# Reading an antibody interface on a DUF2188 protein

The surface this antibody covers is a patch of strands and loops on a DUF2188 domain-containing protein from Halodesulfovibrio, mixing charged side chains with prolines and leucines.

Target: MQYHIHIKKMASGDYEVHKENCEWCPPQDQLLPVGEFPTAEEALKSAKKQFPEANGCHHCLPDHYKLR

Starting antibody Fv: VH: QVQLPESGPRLVKPSETLSLTCSVSGESIEDNEFIGTWIRQHPGKGLEWIGNIFFKRFTRYSPSLKTRLTISIDTSKNQFYLRLNSATAADTAVYYCARSAVDSDDDIEDDKKKGVWGQGTTVTVSS VL: DIVMTQSPLSLPVTPGEPASISCRSSQSLVQHRGKSYLDWYLQKPGQSPQLLIYLASNRASGVPDRFSGSGSGTYFTLKISRVEAEDVGVYYCMQKGYVPRTFGQGTKVEIK

A model of the two together, with the target as the first chain:
Amino acid sequence: MQYHIHIKKMASGDYEVHKENCEWCPPQDQLLPVGEFPTAEEALKSAKKQFPEANGCHHCLPDHYKLR
Amino acid sequence: QVQLPESGPRLVKPSETLSLTCSVSGESIEDNEFIGTWIRQHPGKGLEWIGNIFFKRFTRYSPSLKTRLTISIDTSKNQFYLRLNSATAADTAVYYCARSAVDSDDDIEDDKKKGVWGQGTTVTVSS
Amino acid sequence: DIVMTQSPLSLPVTPGEPASISCRSSQSLVQHRGKSYLDWYLQKPGQSPQLLIYLASNRASGVPDRFSGSGSGTYFTLKISRVEAEDVGVYYCMQKGYVPRTFGQGTKVEIK
Repeated sequence: MQYHIHIKKMASGDYEVHKENCEWCPPQDQLLPVGEFPTAEEALKSAKKQFPEANGCHHCLPDHYKLR
Repeated sequence: QVQLPESGPRLVKPSETLSLTCSVSGESIEDNEFIGTWIRQHPGKGLEWIGNIFFKRFTRYSPSLKTRLTISIDTSKNQFYLRLNSATAADTAVYYCARSAVDSDDDIEDDKKKGVWGQGTTVTVSS
Repeated sequence: DIVMTQSPLSLPVTPGEPASISCRSSQSLVQHRGKSYLDWYLQKPGQSPQLLIYLASNRASGVPDRFSGSGSGTYFTLKISRVEAEDVGVYYCMQKGYVPRTFGQGTKVEIK
């Protein structure tokens, strides 16, 4: 599964990670690829290397969304 | 107020490089929220998006132009640039630079910065 | 590329009357947090485009409240409640959710 990170830092301080098929996907010109991963957990671990504030999208990754 | 005048040669010969400068005033282009954009308008036609350059030099290009296109930024001069190689008559247009916003539900961007365009500069590609 | 289709392409108006312009996208523009990534611009004669409406329904700063945007998904409407002479020009919708960003063909609004 391909994952992307939204380069807009949210008001919460988070950078949102999305699945490639997220229905609420951010504008394509604001996405950076995280890569292909078998699990969202691995995708988030990879995203946090560059963006420590990476958080799952509430819509497509609800099990990895941390409420502030 | 944010202003974005375009400058560069108005006549370009076929096969040569079209080069334009957008000079930004009224804000720093090192801003995390800054998105510099190039758009063109062909004679008697509508608008065509060329590409963006983001904070820290991330770029996105129109797929139709990508192989010929470079957008770059010089934060010390508060300028960003368009370079389009191998120009043809089809590249004749009015070229605009613009400031785009990073839009979302929790976007706190100043509304006065949204959708600001330069005055446009006409570039003719002719032999 | 996402095709943006405007209707009508020419709109003669009488000052004081309402006007309505539609914009249809070839696919849904509902994206981040349920917002439709659709803007409206006005290009007055001899000028560069100016933003009127962003994210389908939000008026840009300094835009009179006679302008309103509505719609979601694939169908959008710009309304002018009472047209004034200074409202003439070409109106464009633009989608900004997908690469490349694409514009409608434009609607030329002019006084009868």

All structures and binding outcomes here come from computation, and none has been measured. Numbering runs sequentially along each chain. Antibody residues are marked heavy or light, and unmarked residues belong to the target. Each mutant is built from and compared with the parent sequence, the best design so far.

## Mutant 1

Light His32 touches Met10 and Pro26 and hydrogen-bonds to Glu16 and Cys25, while light Arg33 forms a salt bridge with Glu16. Are light H32G and R33N likely to strengthen binding?

No, they probably weaken it. No reliable pose emerges, so the new contacts and the cause are unknown.

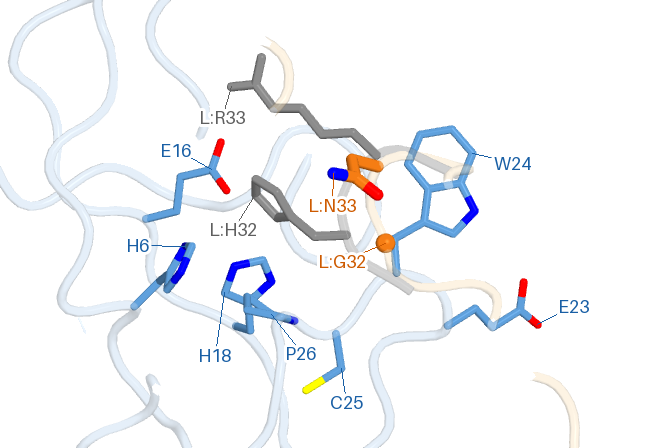
Light H32G and R33N overlaid on the parent pose near Glu16 and Cys25, with old side chains gray, new ones orange and target residues blue. The close-ups each come from a single predicted structure, whose polar contacts are dashed; the text goes by what most predictions agree on, which may be fewer bonds.

## Mutant 2

Heavy Glu33 and heavy Asp107 form salt bridges with Lys8, and heavy Asn52 hydrogen-bonds to Asp29. How would you summarise the consequence of heavy E33Y, N52H and D107A?

Binding is predicted to fall. The pose is uncertain, but removing both acidic partners of Lys8 is a plausible cause.

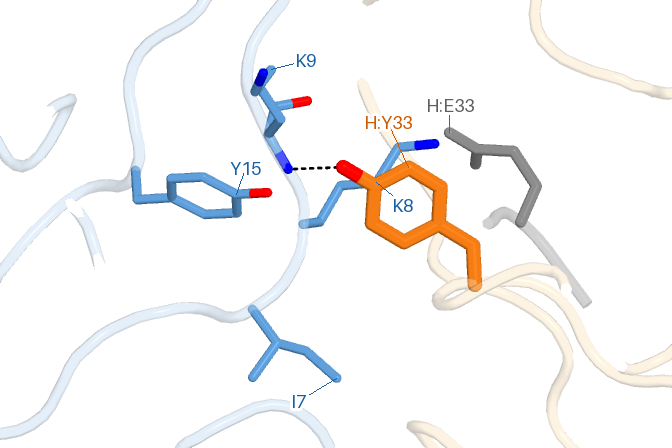
Heavy E33Y near Ile7, Lys8 and Tyr15.

## Mutant 3

Heavy E33D and D107E resize those same acids, while light G97R replaces a glycine bonded backbone to backbone with Gln28. Can these changes be regarded as beneficial?

No, they are predicted to be inconsequential. Heavy Asp33 only grazes Lys8, but heavy Glu107 keeps its salt bridge, which may suffice. Light Arg97 retains the backbone bond, which needs no particular side chain.

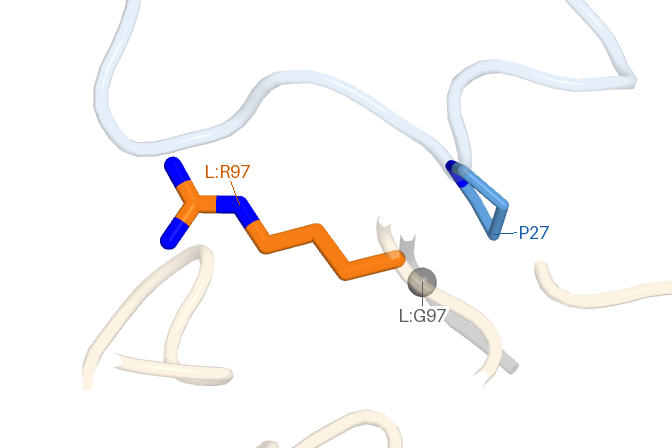
Light G97R beside Pro27.

## Mutant 4

Heavy Phe58 rests on Leu32, light His32 binds around Glu16 and Cys25, and light Arg101 pairs with Asp29. With heavy F58T, light H32R and light R101Y, would the antibody lose grip?

Yes, its grip is expected to loosen. Without a dependable pose, lost packing and lost charge pairing remain only possible explanations.

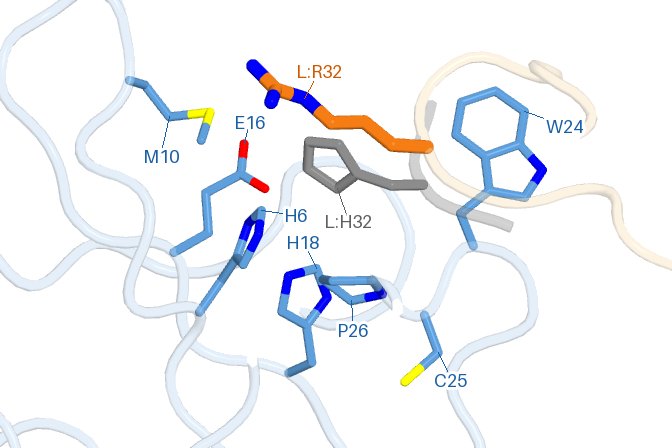
Light H32R overlaid on the parent pose near Met10, Glu16 and Pro26.

## Mutant 5

Heavy Glu33 pairs with Lys8, which heavy Ser104 only brushes. What do heavy E33F and S104D do to binding?

Predicted binding holds steady. Heavy Phe33 lies against Lys8, while heavy Asp104 touches His6 and forms a salt bridge with Lys8. The lysine seems to accept an acid from another position.

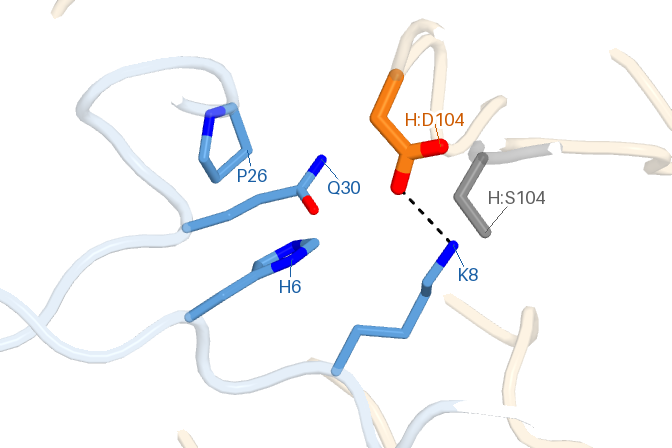
Heavy S104D near His6 and Lys8.

## Mutant 6

Heavy Ala101 grazes Gln30, and light His32 and light Arg33 both bind Glu16. Is heavy A101L with light H32G and R33D likely to strengthen binding?

No, it is probably neutral. Light Gly32 keeps the Cys25 backbone bond, while heavy Leu101 and light Asp33 find no lasting partner. The pose shifts, and new contacts, including heavy Arg57 with Gln50, may compensate. Losing the Glu16 partners therefore cannot by itself explain mutant 1.

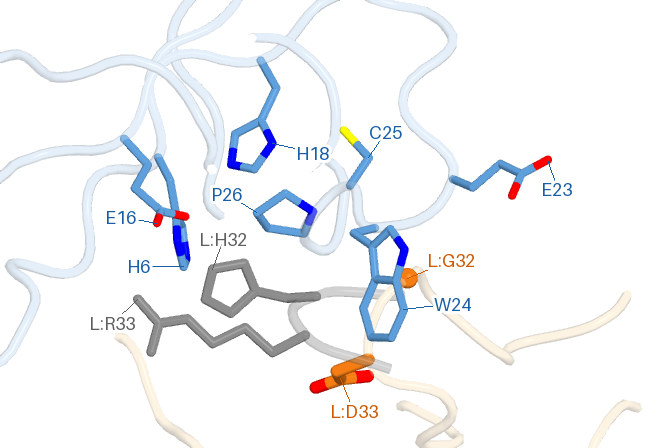
Light H32G and R33D near Glu16, Trp24 and Cys25.

## Mutant 7

Light Gly34 skims Trp24, light Lys96 skims Pro27 and Asp29, and light Arg101 pairs with Asp29. What is the consequence of light G34P, K96R and R101E?

Reduced binding is predicted, with no trustworthy pose. The new glutamate may repel Asp29, or proline may distort the loop.

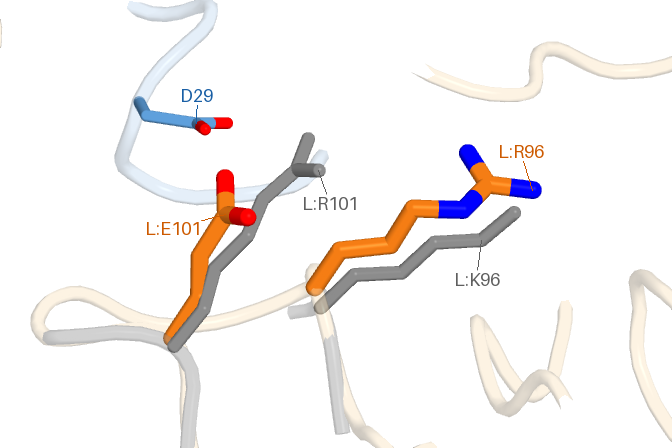
Light K96R and R101E overlaid on the parent pose beside Asp29.

## Mutant 8

Heavy Asn52 hydrogen-bonds to Asp29, heavy Val102 rests on Lys8, and light Gln31 bonds to the Cys25 backbone. Are heavy N52H, heavy V102N and light Q31Y beneficial?

No, they are predicted to be detrimental, and the pose is unresolved. Heavy N52H also appears in mutant 2, making it a suspect, though it is never tested alone.

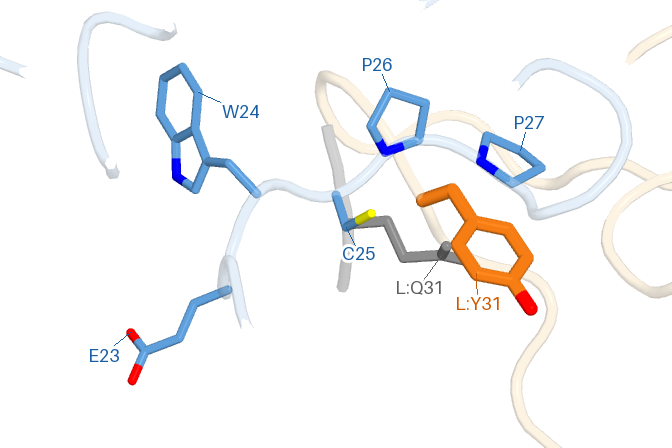
Light Q31Y near Trp24, Cys25 and Pro26.

## Mutant 9

Heavy Arg60 touches Asp29 and hydrogen-bonds to the Leu31 backbone, while heavy Asp103 grazes Gln30. Would heavy R60S and D103N loosen the grip?

No, the modelled grip stays about the same. Heavy Ser60 still touches Asp29, and heavy Asn103 brushes His6, Lys8 and Gln30. The Leu31 bond seems dispensable, perhaps offset by heavy Phe58 reaching Ile7 and Phe51.

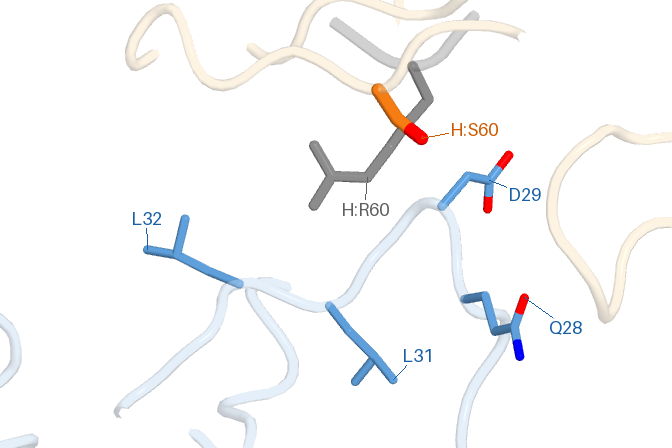
Heavy R60S near Asp29 and Leu31.

## Mutant 10

Heavy Asp105, in CDR-H3, has no stable contact with the target. What does heavy D105P do to binding?

It greatly strengthens predicted binding, and this mutant becomes the parent sequence. The proline makes no stable contact either, but heavy Phe54 and heavy Phe55 gain Leu32, and heavy Glu33 bonds to the Lys9 backbone. Proline restricts backbone motion, so it may work indirectly by favoring a useful loop shape.

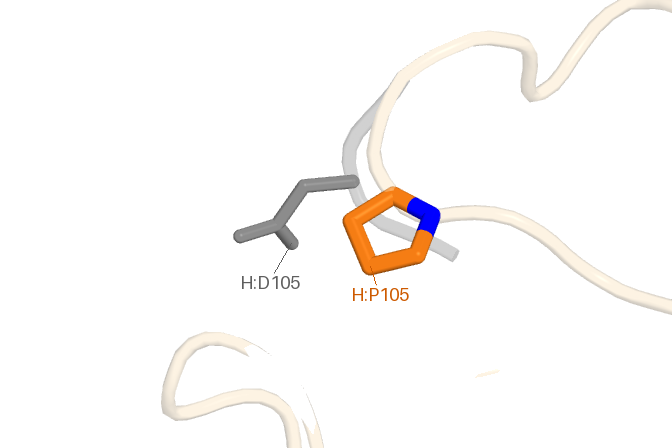
Heavy D105P, with no target residue close enough to be drawn.

## Mutant 11

Heavy Phe54 now lies along Asp29 through Leu32, and light Lys96 skims Pro27 and Asp29. Are heavy F54L and light K96R likely to strengthen binding?

Yes, likely, and both carry forward. Heavy Leu54 meets Ile7, Gln30 and Leu32, light Arg96 remains marginal, and heavy Asp103 gains hydrogen bonds to Gln30. Leucine may fit this hydrophobic patch better, although the two changes cannot be separated.

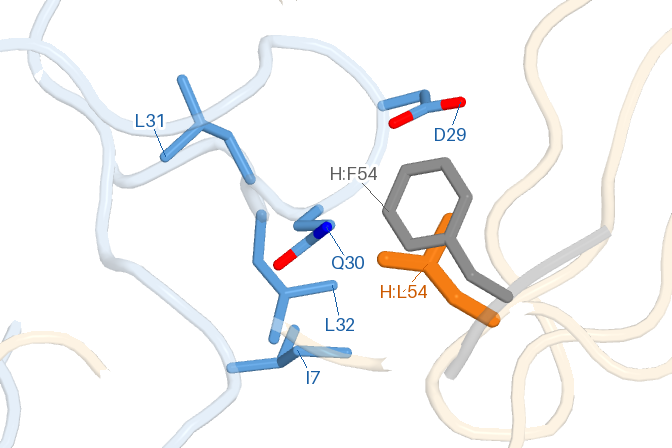
Heavy F54L near Ile7, Gln30 and Leu32.

## Mutant 12

Heavy Glu33 pairs with Lys8, heavy Phe55 covers Leu32 and Phe51, and light His32 binds Glu16 and Trp24 through Pro26. What follows from heavy E33D, heavy F55S and light H32G?

Enhanced binding is predicted, and all three enter the parent sequence. Heavy Asp33 keeps the salt bridge and adds Ile7, while light Gly32 keeps the Cys25 backbone bond. Heavy Ser55 loses contact, but heavy Lys56 takes over Leu32 and Phe51, and heavy Asn32 bonds to Tyr15. Smaller side chains may let their neighbors settle in.

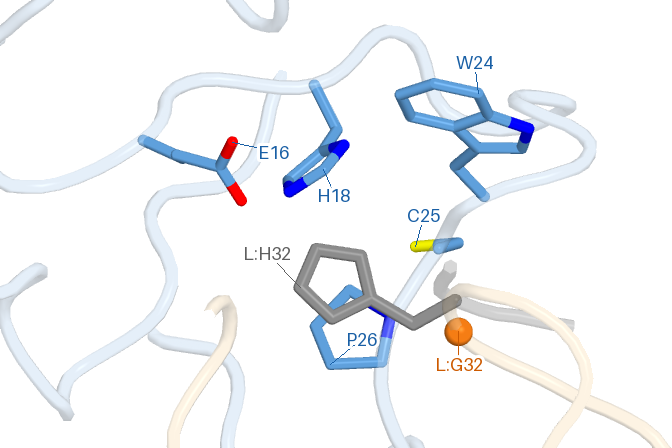
Light H32G near Glu16, Trp24 and Cys25.

## Mutant 13

Heavy Ala101 grazes Gln30, heavy Val102 sits against Lys8 and Gln30, and light Tyr98 touches Gln28. Can heavy A101V, heavy V102N and light Y98L be regarded as beneficial?

No, they are predicted to be severely detrimental. Light Leu98 still touches Gln28, but heavy Val101 has no steady partner. Heavy Asn102 hydrogen-bonds to Lys8 yet leaves Gln30, and heavy Asp103 loses its backbone bond to Gln30. A new polar bond may be poor compensation for valine's packing.

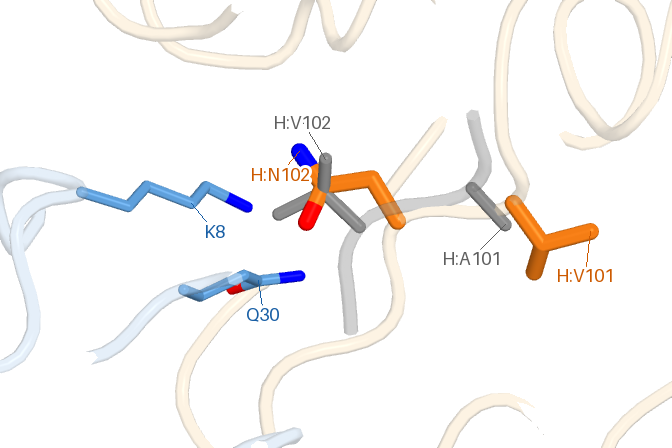
Heavy V102N and A101V near Lys8 and Gln30, with the parent overlaid on the new pose.

## Mutant 14

Light Gln31 now only skims Cys25 through Gln28, light Gly97 bonds to the Gln28 backbone, and light Arg101 pairs with Asp29. Would light Q31R, G97L and R101N loosen the grip?

No, it is expected to tighten, and all three are kept. Light Arg31 touches Glu23, and light Leu97 adds Pro27 while preserving the backbone bond. Light Asn101 only brushes Asp29, which heavy Ile35 now contacts. Added packing may outweigh the lost salt bridge, so losing that bridge is unlikely to be the whole explanation for mutants 4 and 7.

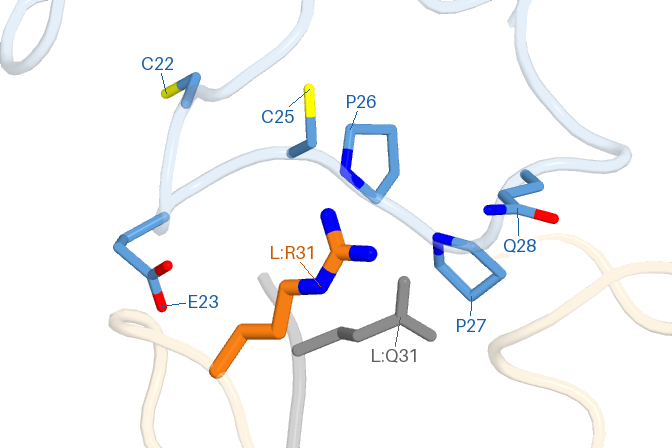
Light Q31R near Glu23, Cys25 and Pro26.

## Mutant 15

Heavy Asp106 touches Met10 and bonds to the Ala11 backbone, while light Gly32 now bonds to the Glu23 backbone. What do heavy D106F and light G32Y do?

They weaken predicted binding. Heavy Phe106 keeps Met10 and light Tyr32 meets Trp24, but both hydrogen bonds disappear, as does one from light Arg33 to Trp24. Ring packing apparently cannot replace these bonds to the target's backbone.

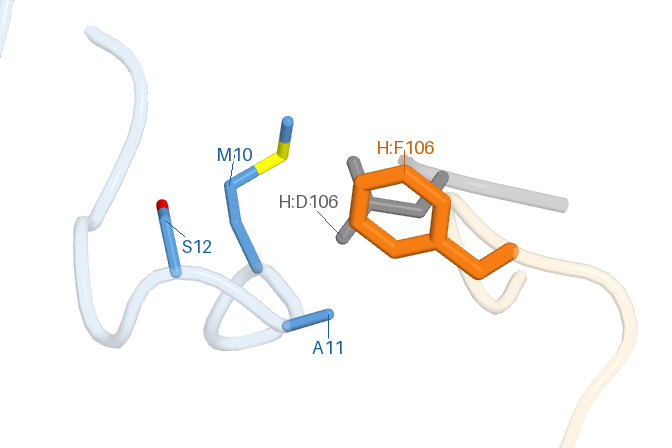
Heavy D106F near Met10, Ala11 and Ser12.

## Mutant 16

Heavy Ile35 touches Ile7, Asp29 and Gln30, heavy Val102 touches Lys8 and Gln30, and heavy Pro105 now lies against His6, Lys8 and Met10. Are heavy I35R, V102A and P105V likely to strengthen binding?

No, they probably weaken it greatly. The pose shifts, heavy Arg35 retains only Gln30, and heavy Ala102 and heavy Val105 lose steady contact. Dismantling the nonpolar packing around Ile7 and Lys8 is the likely cause.

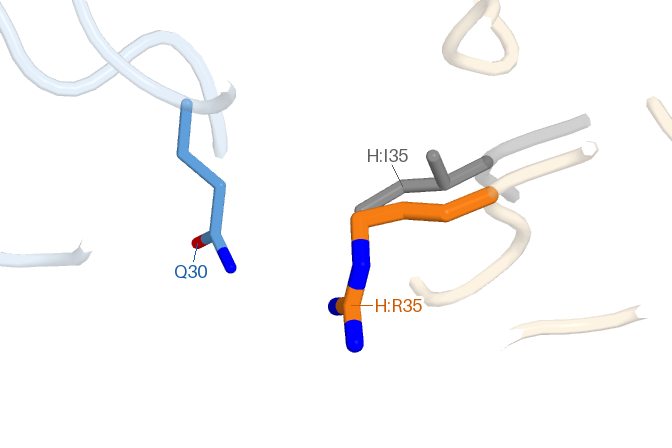
Heavy I35R beside Gln30, with the parent overlaid on the new pose.

## What the target asks of a binder

The best design is mutant 14, with a confidently modelled interface and far stronger predicted binding than the start. It carries heavy E33D, F54L, F55S and D105P, and light Q31R, H32G, K96R, G97L and R101N.

Final sequence: VH: QVQLPESGPRLVKPSETLSLTCSVSGESIEDNDFIGTWIRQHPGKGLEWIGNILSKRFTRYSPSLKTRLTISIDTSKNQFYLRLNSATAADTAVYYCARSAVDSPDDIEDDKKKGVWGQGTTVTVSS VL: DIVMTQSPLSLPVTPGEPASISCRSSQSLVRGRGKSYLDWYLQKPGQSPQLLIYLASNRASGVPDRFSGSGSGTYFTLKISRVEAEDVGVYYCMQRLYVPNTFGQGTKVEIK

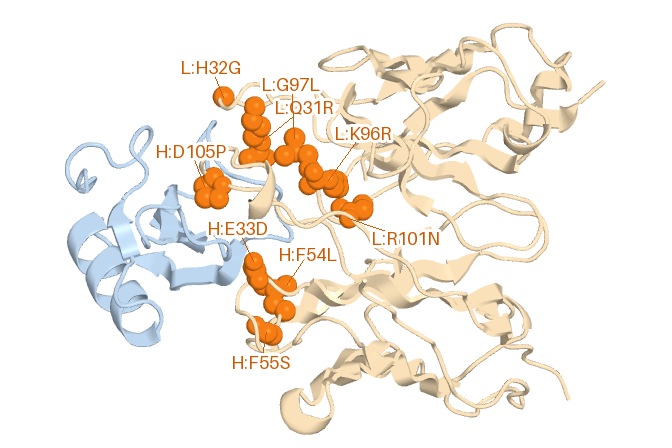
The final complex, with the target pale blue, the antibody pale orange and changed side chains as orange spheres.

The predictions favor an acid near Lys8, supplied by heavy Asp33, with compact nonpolar neighbors in heavy Ile35, Val102 and Pro105. Only the proline's benefit is isolated by a single change. Heavy Leu54 and Phe58 provide hydrophobic cover for Leu32, and heavy Asp103 and Asp106 hydrogen-bond to Gln30 and Ala11.

On the light chain, the predictions favor Leu97 against Pro27, backbone bonds to Gln28, and tiny Gly32 between two arginines that reach Glu23 and Glu16. A salt bridge to Asp29 appears optional.

Although the evidence comes from combined changes, the predictions argue against removing the acids around Lys8, replacing heavy Val102, placing histidine at heavy 52, or trading the loops' hydrogen bonds for bulky rings.